Interviewer: What chemical problem does this site pose for a binder?

Designer: It asks for two kinds of contact at once. The target offers greasy and aromatic surface, with Leu91, Ile92, Cys94, Tyr95, Tyr138 and Trp56, but polar and charged groups sit close by: Asn61, Asn63, Asn93, Lys110, Asp111 and Asp133. A binder has to cover the first group without burying the second unpaired.

Interviewer: Which proteins are we discussing?

Designer: The target is an SMI1/KNR4 family protein from Mucilaginibacter, possibly one domain of it. The binder is a 65-residue, three-helix miniprotein. All the structures and binding outcomes here come from computation; none has been measured in a laboratory.

The target sequence: MADWIEPIISKWSLEGIMLNPPATIDEIERIEAVLNFKFPLSFKQFYQKIDGFDEWDMLANSNISIWPLDRILDEYSKWEKPDFIGICDMLINCYAIGFHRHKTGFYKLKDTLPDAERIDATFEELIMLIENDDRLIY
The starting binder: MDEEERKVVEVALRFLEAIDNGTMTDELKELFKEYKPKQRELFRKMYDEGLSFEEYLEYLRERLQ

Here is the predicted structure of the unmutated complex.
């Protein structure tokens, strides 16, 4: 598998984004158990390199902040949307992007989950869309 | 509200409306970046007040009245 992760995190670090230290596989599996949800392999590989961004830091172009695992749990418990597992937000929580428990792809949660627009992407593809400030993340 | 602050709020509102309507452009993204530090302050304030996306829009519209 080509290492798509290291070039991206190196670029973010050079741009001054505050990246959290790596998560362990045990921490990821604990979160999976609490959520009763299995993250894709690429998600787990990514979080074993960095545990998201410092809470309020965001990318300069896309305004996306990628959440550390503890924030993923915290936000999940706050939103009362049991089928949505948010992993990042646009512009200080204007909306979140995350998994749907029962459907493929990612969902932009602006209001209600039934109305949430779907992004047809794997996790790796989502990170690329974010890095490229792609129209699909808006 | 002074002229610069009004401009920051106007650009933020246009940005969120473009997100809401699916009409985002590269030109608007660049305009938003010009005010990025002030935009961070504005959006952090709205978040601290517990606002939803719809309430962000409402807040910004009220500020411009």
């Amino acid at each position: 598998m080509a290492d798509w992760i290291e070039p991206i995190i190196s670029k973010w670090s050079l741009e001054g984004i505050m990246l959290n230290p790596p998560a362990t596989i045990d921490e990821i599996e604990r979160i999976e158990a609490v959520l009763n949800f299995k993250f894709p392999l690429s998600f787990k590989q990514f979080y074993q390199k960095i545990d998201g961004f410092d809470e309020w830091d965001m990318l300069a172009n896309s305004n996306i902040s990628i959440w550390p695992l503890d924030r993923i749990l915290d936000e999940y418990s706050k939103w009362e949307k049991p089928d949505f597992i948010g992993i990042c937000d646009m512009l200080i929580n204007c909306y979140a992007i995350g998994f749907h428990r029962h459907k493929t792809g990612f969902y932009k949660l602006k209001d209600t989950l039934p109305d949430a627009e779907r992004i047809d992407a794997t996790f790796e593809e989502l990170i690329m869309l974010i890095e490229n400030d792609d129209r699909l993340i808006y | 509200m002074d002229e610069e602050e009004r401009k920051v709020v106007e650009v933020a509102l246009r940005f969120l409306e473009a997100i809401d309507n699916g009409t985002m452009t590269d030109e608007l993204k660049e305009l938003f970046k010009e005010y990025k530090p002030k935009q961070r302050e504005l959006f952090r304030k709205m978040y601290d007040e517990g606002l939803s996306f719809e309430e962000y829009l409402e807040y910004l519209r009220e500020r411009l009245q």

Interviewer: The first trial changes the binder's Phe43 to Leu, on helix 2. How should it be ranked against the baseline?

Designer: Phe43 lies against the target's Leu91, Ile92 and Cys94. The Leu variant is predicted to rank below the baseline, so Phe43 stays. Leu43 still meets Leu91 and Ile92 but loses Cys94, probably because its side chain is smaller and fills less of the greasy surface.

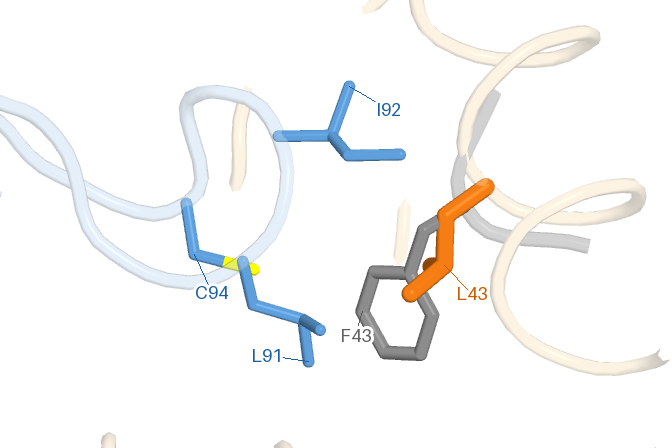
Phe43 to Leu, with the old side chain in gray, the new one in orange and the target's Leu91, Ile92 and Cys94 in blue. Here and below, any dashes link polar atoms that lie close in one sampled model; the text counts only contacts that most of the models share.

Interviewer: Next come two mutations together, Tyr47 to Asn on helix 2 and Glu54 to Ser at helix 3. What do they do to the strength of the complex?

Designer: Tyr47 rests on the target's Trp56, Ile92 and Asn93, while Glu54 has no steady contact. The pair is predicted to strengthen the complex by a large margin, and becomes the baseline. Asn47 keeps Ile92 and hydrogen-bonds to Asn93. Ser54 hydrogen-bonds to Asp111 through both backbone and side chain, and neighboring Ser52 and Phe53 also gain bonds there. Removing an acidic side chain near acidic Asp111 plausibly helps, but the trial can't divide the credit.

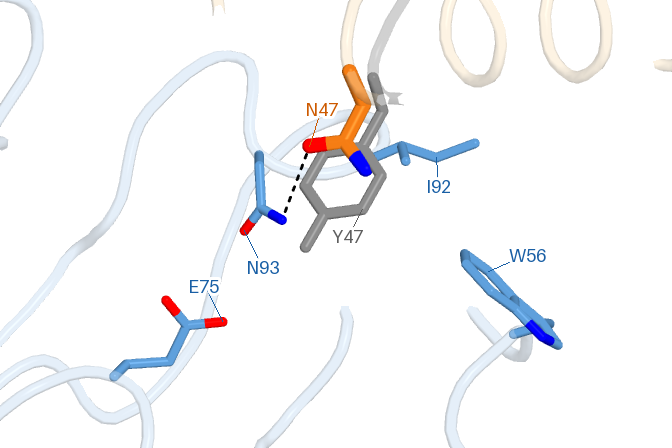
Tyr47 to Asn, shown with the target's Trp56, Glu75, Ile92 and Asn93.

Interviewer: Now Phe53 to Arg and Tyr56 to Ser, both on helix 3. Does the binder hold onto the target any differently?

Designer: Phe53 covers the target's Cys94, Tyr95 and Lys110, with backbone hydrogen bonds to Lys110 and Asp111. Tyr56 touches Cys94, and its side chain bonds to the backbone of Ile92. With both replaced, the binder is predicted to lose much of its hold, so the baseline stands. Arg53 reaches the backbone of Cys94 and lies along Lys110; Ser56 touches nothing steadily. The likely cost is two aromatic surfaces gone at once, though their shares are unknown.

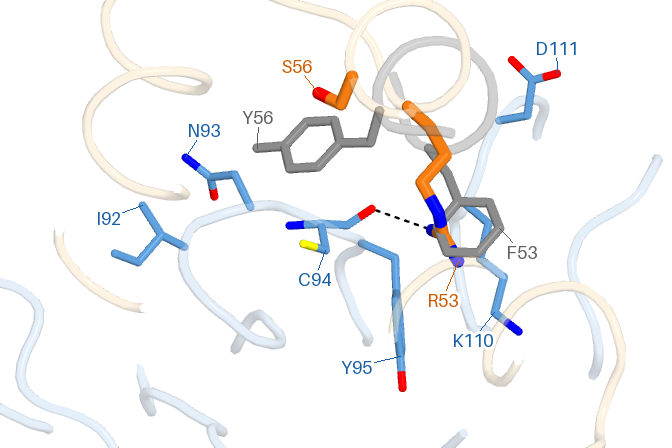
Phe53 to Arg and Tyr56 to Ser, beside the target's Ile92, Asn93, Cys94, Tyr95, Lys110 and Asp111.

Interviewer: The same position alone, then: Tyr56 to Arg. Where does it rank against the baseline?

Designer: The Tyr has the contacts I just described, with Cys94 and the backbone of Ile92. Arg56 is predicted to rank above the baseline, and it is carried forward. It keeps both contacts and adds a hydrogen bond to the backbone of Asn93, which may explain the gain. Phe53's backbone bonds to Lys110 and Asp111 drop out, so they don't seem decisive.

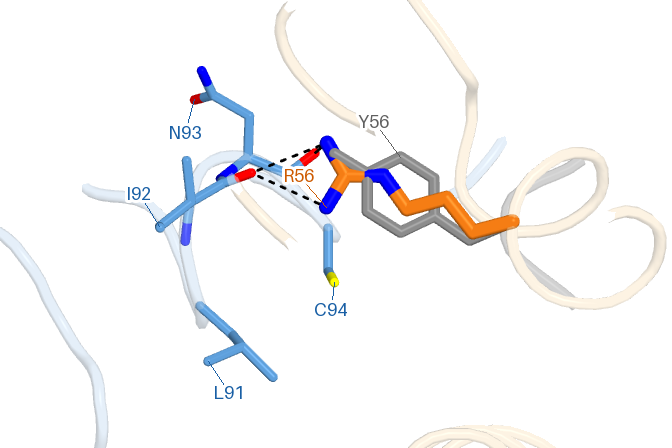
Tyr56 to Arg, near the target's Leu91, Ile92, Asn93 and Cys94.

Interviewer: On helix 2, Arg44 to Lys. What does that do to the strength of the complex?

Designer: Arg44 lies over the target's Trp56 and Ile92. Nothing notable is predicted, and the baseline keeps its Arg. Lys44 only grazes Ile92, and Phe43 loses its contacts with Ile92 and Cys94, while Arg40 gains a bond to the backbone of Trp56. Both side chains are long and positively charged, so the swap is a mild one.

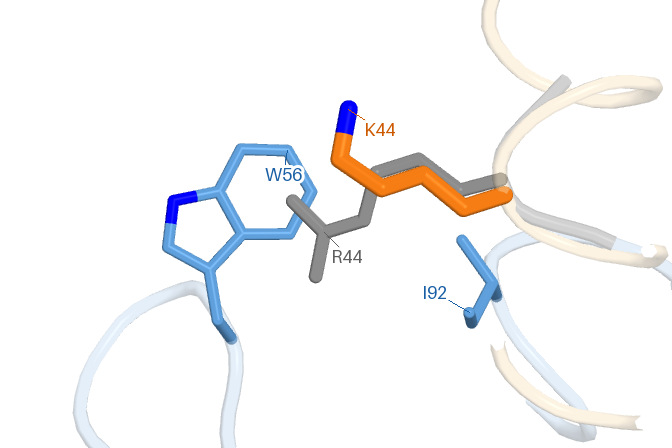
Arg44 to Lys, with the target's Trp56 and Ile92.

Interviewer: Two Phe residues now: Arg40 to Phe on helix 2 and Arg56 to Phe on helix 3. Does the binder hold on any differently?

Designer: Arg40 lies against the target's Met58, and Arg56 has its backbone bonds to Ile92 and Asn93 as well as contact with Cys94. The double variant is predicted to lose some hold, and is set aside. Phe40 actually touches more, reaching Met58, Leu91 and Ile92. Phe56 keeps Cys94 but can't make side-chain hydrogen bonds, which is a plausible cost, though the two mutations aren't separated.

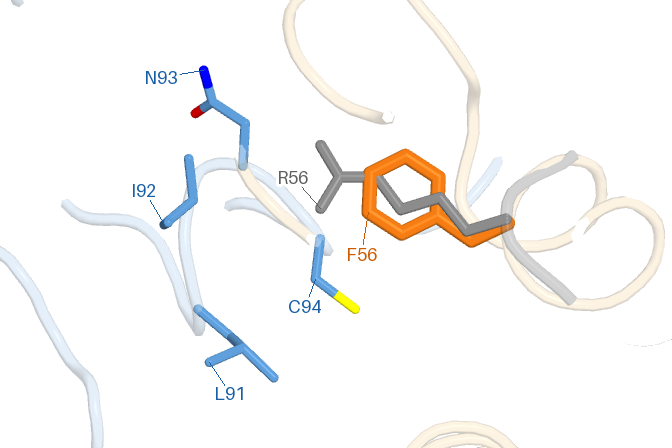
Arg56 to Phe, with the target's Leu91, Ile92, Asn93 and Cys94.

Interviewer: Then Leu16 to Val on helix 1, together with Arg56 to Tyr. How does that rank?

Designer: Leu16 sits on the target's Cys94, and Arg56 is as before. The prediction places this pair below the baseline, which is unchanged. Val16 still meets Cys94, and Tyr56 bonds to the backbone of Ile92 but no longer to that of Asn93. Returning Arg56 to Tyr reverses a change that helped by itself, so it probably accounts for some of the loss; Val16's part is unclear.

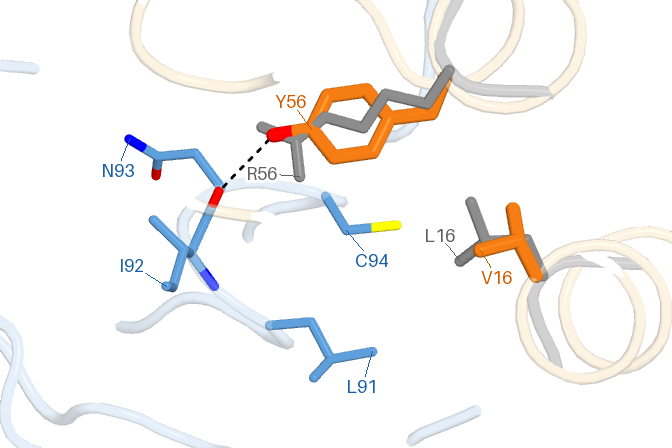
Leu16 to Val and Arg56 to Tyr, around the target's Leu91, Ile92, Asn93 and Cys94.

Interviewer: Lys33 to Gln, on helix 2. What happens to the strength of the complex?

Designer: Lys33 hydrogen-bonds to the target's Asn61 and lies against it. The model expects no real change, so Lys33 remains. Gln33 bonds to the backbone of Ala60 instead. One polar contact seems to stand in for another.

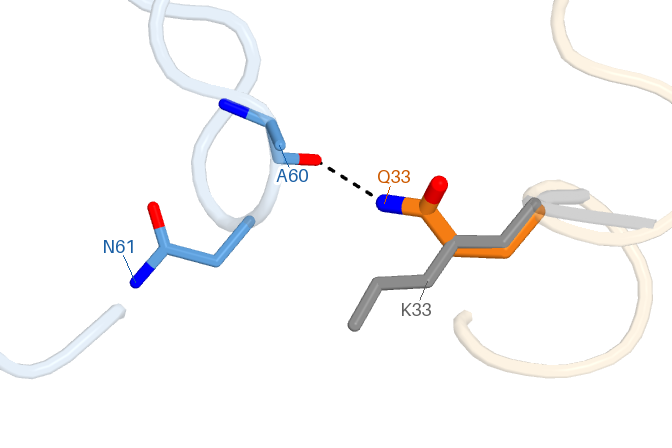
Lys33 to Gln, by the target's Ala60 and Asn61.

Interviewer: Leu16 again, this time to Phe and by itself. Does the binder hold on differently?

Designer: Leu16's partner is still Cys94. With Phe there, the binder is predicted to hold on less well, and the mutation is dropped. Phe16 touches Cys94 too, but Phe43 loses that same residue and Lys33 loses Asn61. The larger ring may be crowding its neighbors.

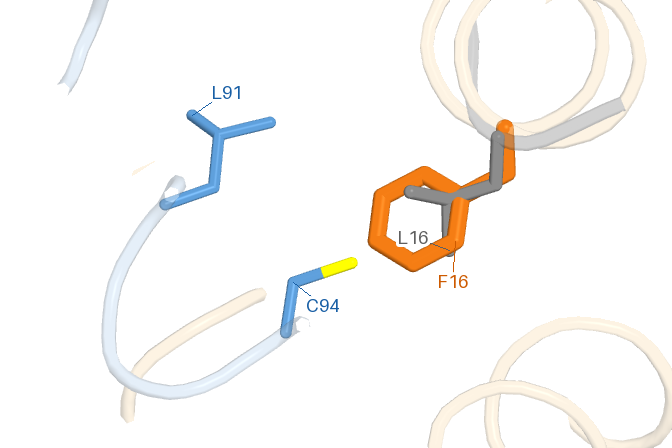
Leu16 to Phe, with the target's Leu91 and Cys94.

Interviewer: Asp2 to Ser, in the loop before helix 1. Above or below the baseline?

Designer: Asp2 has no steady contact with the target. The variant is predicted to be level with the baseline, which stays as it is. Ser2 makes no steady contact either, which fits a position away from the interface.

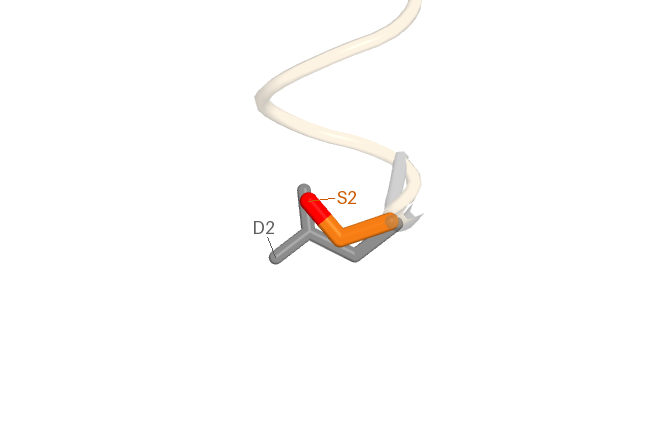
Asp2 to Ser, with no target residue close enough to be drawn.

Interviewer: Another pair at familiar positions: Arg40 to Ile and Arg56 to His. What do they do to the strength?

Designer: Arg40 touches Met58; Arg56 touches Cys94 and bonds to the backbone of Ile92 and Asn93. Together the mutations are predicted to strengthen the complex, and both join the baseline. The contacts don't readily explain it: Ile40 just grazes Ile92, and His56 keeps Cys94 but loses the side-chain bonds. Phe53 regains its backbone pairing with Lys110, while Phe15 loses Tyr138. Which mutation helps is unresolved.

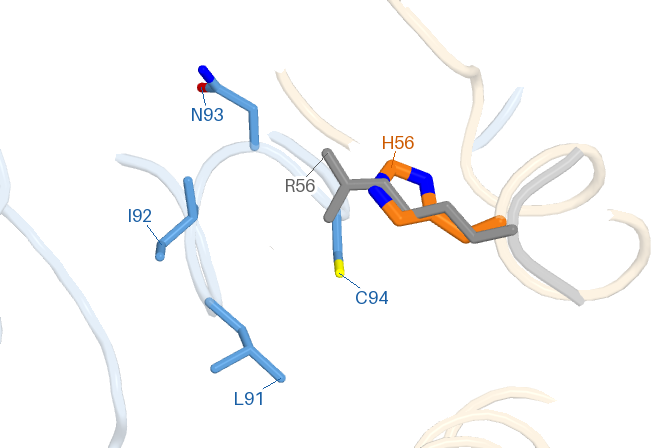
Arg56 to His, with the target's Leu91, Ile92, Asn93 and Cys94.

Interviewer: Leu16 to Phe returns on this new baseline. Does the hold change now?

Designer: Leu16 still covers Cys94. The binder is again predicted to lose hold, so Leu16 stays. Phe16 reaches Leu91 as well as Cys94, and Phe15 regains Tyr138, yet Phe43 again loses Cys94. Crowding by the larger side chain remains a reasonable guess, since the result repeats in a changed setting.

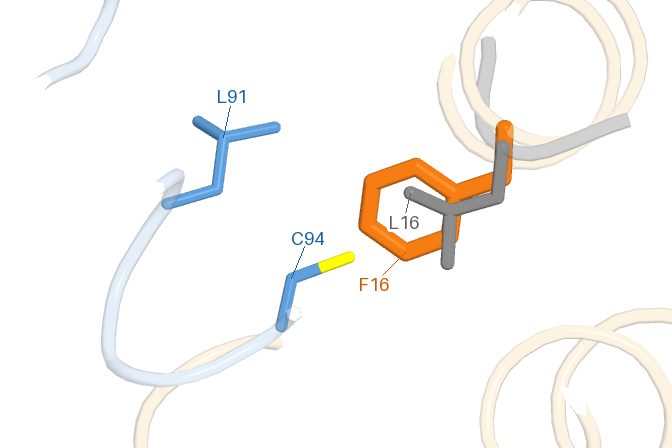
Leu16 to Phe on the newer baseline, with the target's Leu91 and Cys94.

Interviewer: Ile19 to Leu, also on helix 1. How should it be ranked?

Designer: Ile19 lies against the target's Tyr95 and Tyr138. Leu19 is predicted to rank below the baseline, and isn't kept. It touches the same two tyrosines and even gains a backbone hydrogen bond to Lys110, so the contacts don't account for the loss. The two side chains differ in shape, not in size or polarity, so fit may matter here.

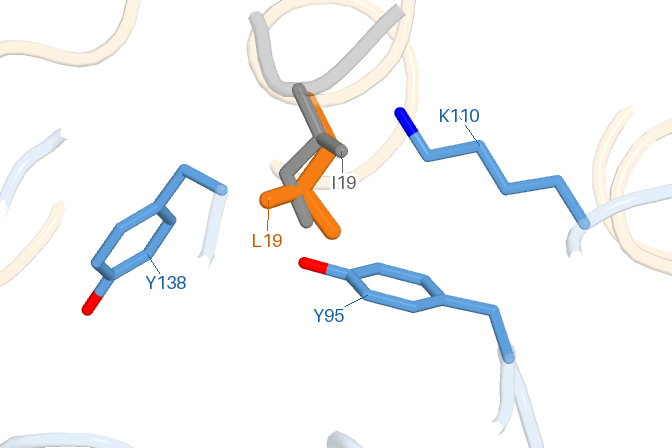
Ile19 to Leu, with the target's Tyr95, Lys110 and Tyr138.

Interviewer: Back to helix 3, with Phe53 to Ala and His56 to Phe. What does this pair do to the strength?

Designer: Phe53 covers Cys94, Tyr95 and Lys110 and pairs with Lys110 through its backbone; His56 touches Cys94. The complex is predicted to weaken greatly, and the baseline holds. Ala53 keeps only Cys94, plus a backbone bond to Asp111, and Phe56 finds no steady partner. Asp20 gains contacts with Thr112 that evidently don't compensate. Losing the large ring at 53 is a likely cause, but not an isolated one.

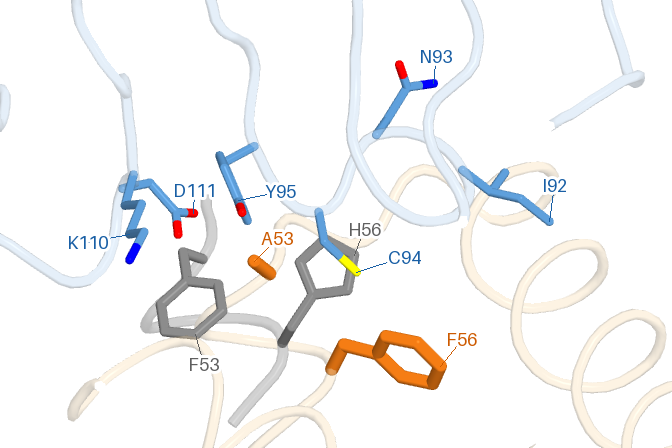
Phe53 to Ala and His56 to Phe, near the target's Ile92, Asn93, Cys94, Tyr95, Lys110 and Asp111.

Interviewer: Phe15 to Asn on helix 1, with Ser54 to Lys on helix 3. Any difference in hold?

Designer: Phe15 lies on the target's Leu91, and Ser54 hydrogen-bonds to Asp111 through backbone and side chain. The pair is predicted to loosen the binder's hold severely, and is rejected. Neither Asn15 nor Lys54 makes a steady contact. A polar side chain suits greasy Leu91 poorly, and the Asp111 bonds are gone too; the trial can't weigh one against the other.

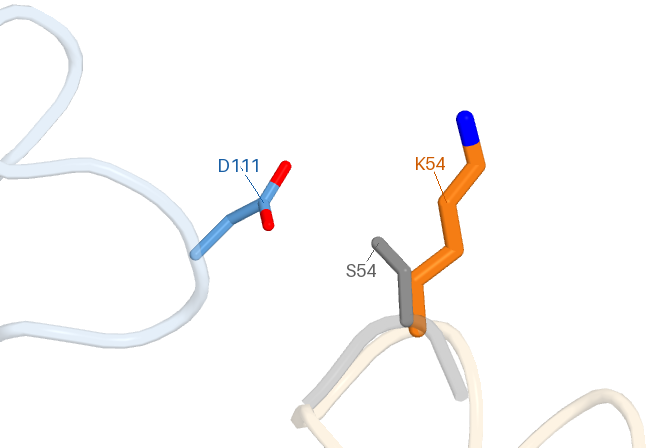
Ser54 to Lys, with the target's Asp111.

Interviewer: Glu4 to Leu and Val11 to Ile, both on helix 1. Where do they rank?

Designer: Neither original residue has a steady target contact. The double variant is predicted to rank level with the baseline, which is retained. Leu4 and Ile11 touch nothing steadily either, so little change is unsurprising.

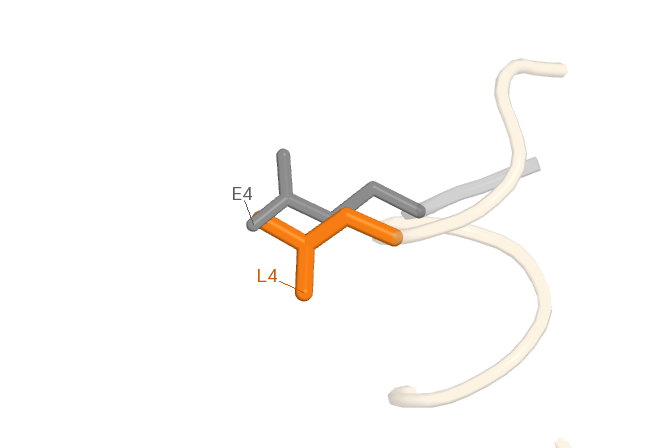
Glu4 to Leu, with no target residue close enough to be drawn.

Interviewer: On helix 2, Lys33 to Asn and Arg44 to Lys. What do they do to the strength?

Designer: Lys33 bonds to and lies on Asn61, while Arg44 covers Trp56 and Ile92. Nothing notable is predicted, and neither mutation is adopted. Asn33 only brushes Ala60, whereas Lys44 keeps both of Arg44's partners. This agrees with the earlier level results at both positions.

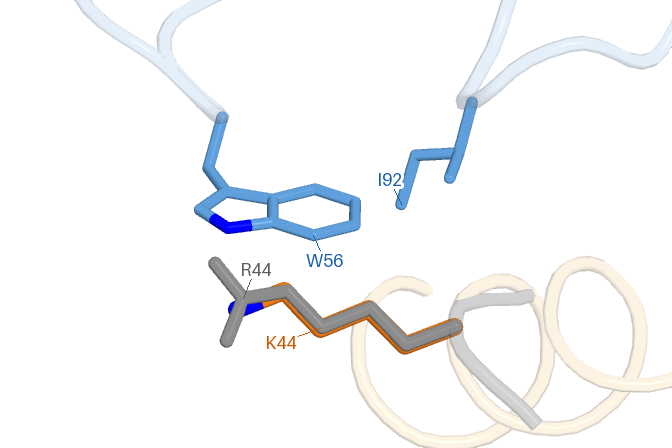
Arg44 to Lys on the newer baseline, with the target's Trp56 and Ile92.

Interviewer: Lys36 to Arg and Ile40 to Val, also on helix 2. Does the hold change?

Designer: Lys36 hydrogen-bonds to the target's Asn63, and Ile40 grazes Ile92. The predicted hold is much the same, so the baseline stands. Arg36 keeps Asn63 and adds Ala60, including a bond to its backbone, while Val40 lightly touches Met58 and Ile92. Both swaps preserve the chemistry: positive for positive, greasy for greasy.

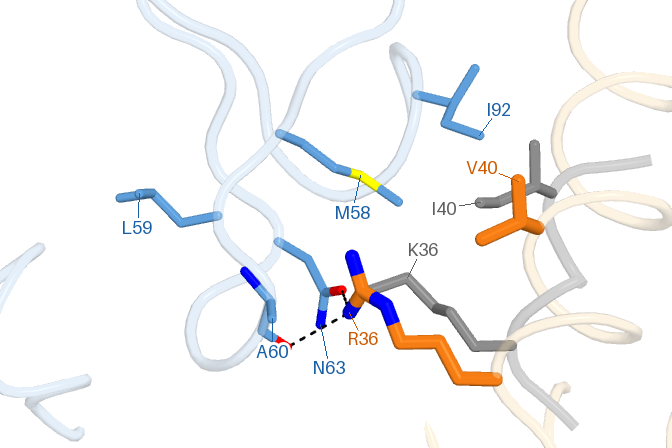
Lys36 to Arg and Ile40 to Val, with the target's Met58, Leu59, Ala60, Asn63 and Ile92.

Interviewer: And Ile40 to Val alone?

Designer: Ile40 has only that slight touch on Ile92. Val40 is predicted to be level with the baseline, and Ile40 stays. Val40 grazes Met58 and Ile92, a small change between two similar greasy side chains.

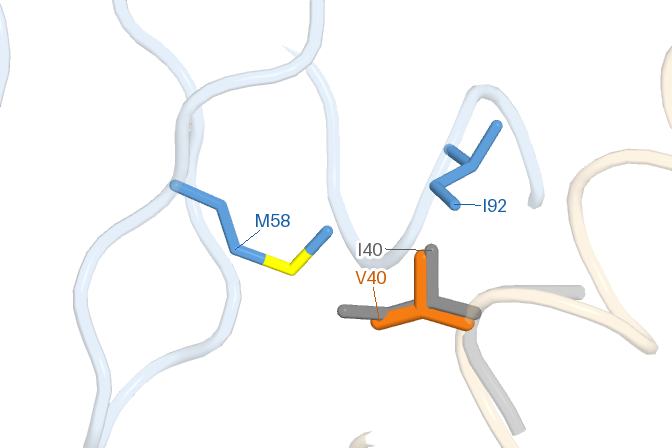
Ile40 to Val, with the target's Met58 and Ile92.

Interviewer: So which design finishes as the overall best?

Designer: The one carrying Ile40, Asn47, Ser54 and His56. It is predicted to bind far better than the starting design.

The final binder: MDEEERKVVEVALRFLEAIDNGTMTDELKELFKEYKPKQIELFRKMNDEGLSFSEHLEYLRERLQ

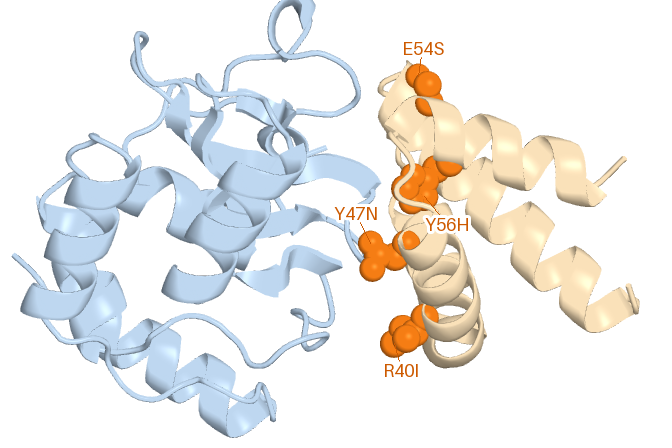
The whole final complex, with the target in pale blue, the binder in pale orange and the side chains that differ from the start as orange spheres.

Interviewer: What does this target want from a binder?

Designer: The predictions favor a greasy core facing Leu91, Ile92, Cys94 and Tyr95. Position 43 wants Phe rather than Leu. Position 16 wants Leu; Phe fails twice, and Val fails only alongside another mutation. Position 19 prefers Ile to Leu, for reasons the contacts don't show. Phe15 and Phe53 look important, but each was replaced only as part of a pair.

Around that core, the predictions favor polar side chains that match the target. Asn47 meets Asn93, and Ser54 meets Asp111, though they arrived together. At position 56, Arg clearly beats Tyr, and His does well alongside Ile40; Phe appears only in losing pairs.

Positions 33, 36, 40 and 44 tolerate similar replacements, so they offer freedom more than gain. What to avoid is a polar or shrunken side chain over the greasy patch, an oversized one at 16, and the loss of the small polar Ser facing Asp111.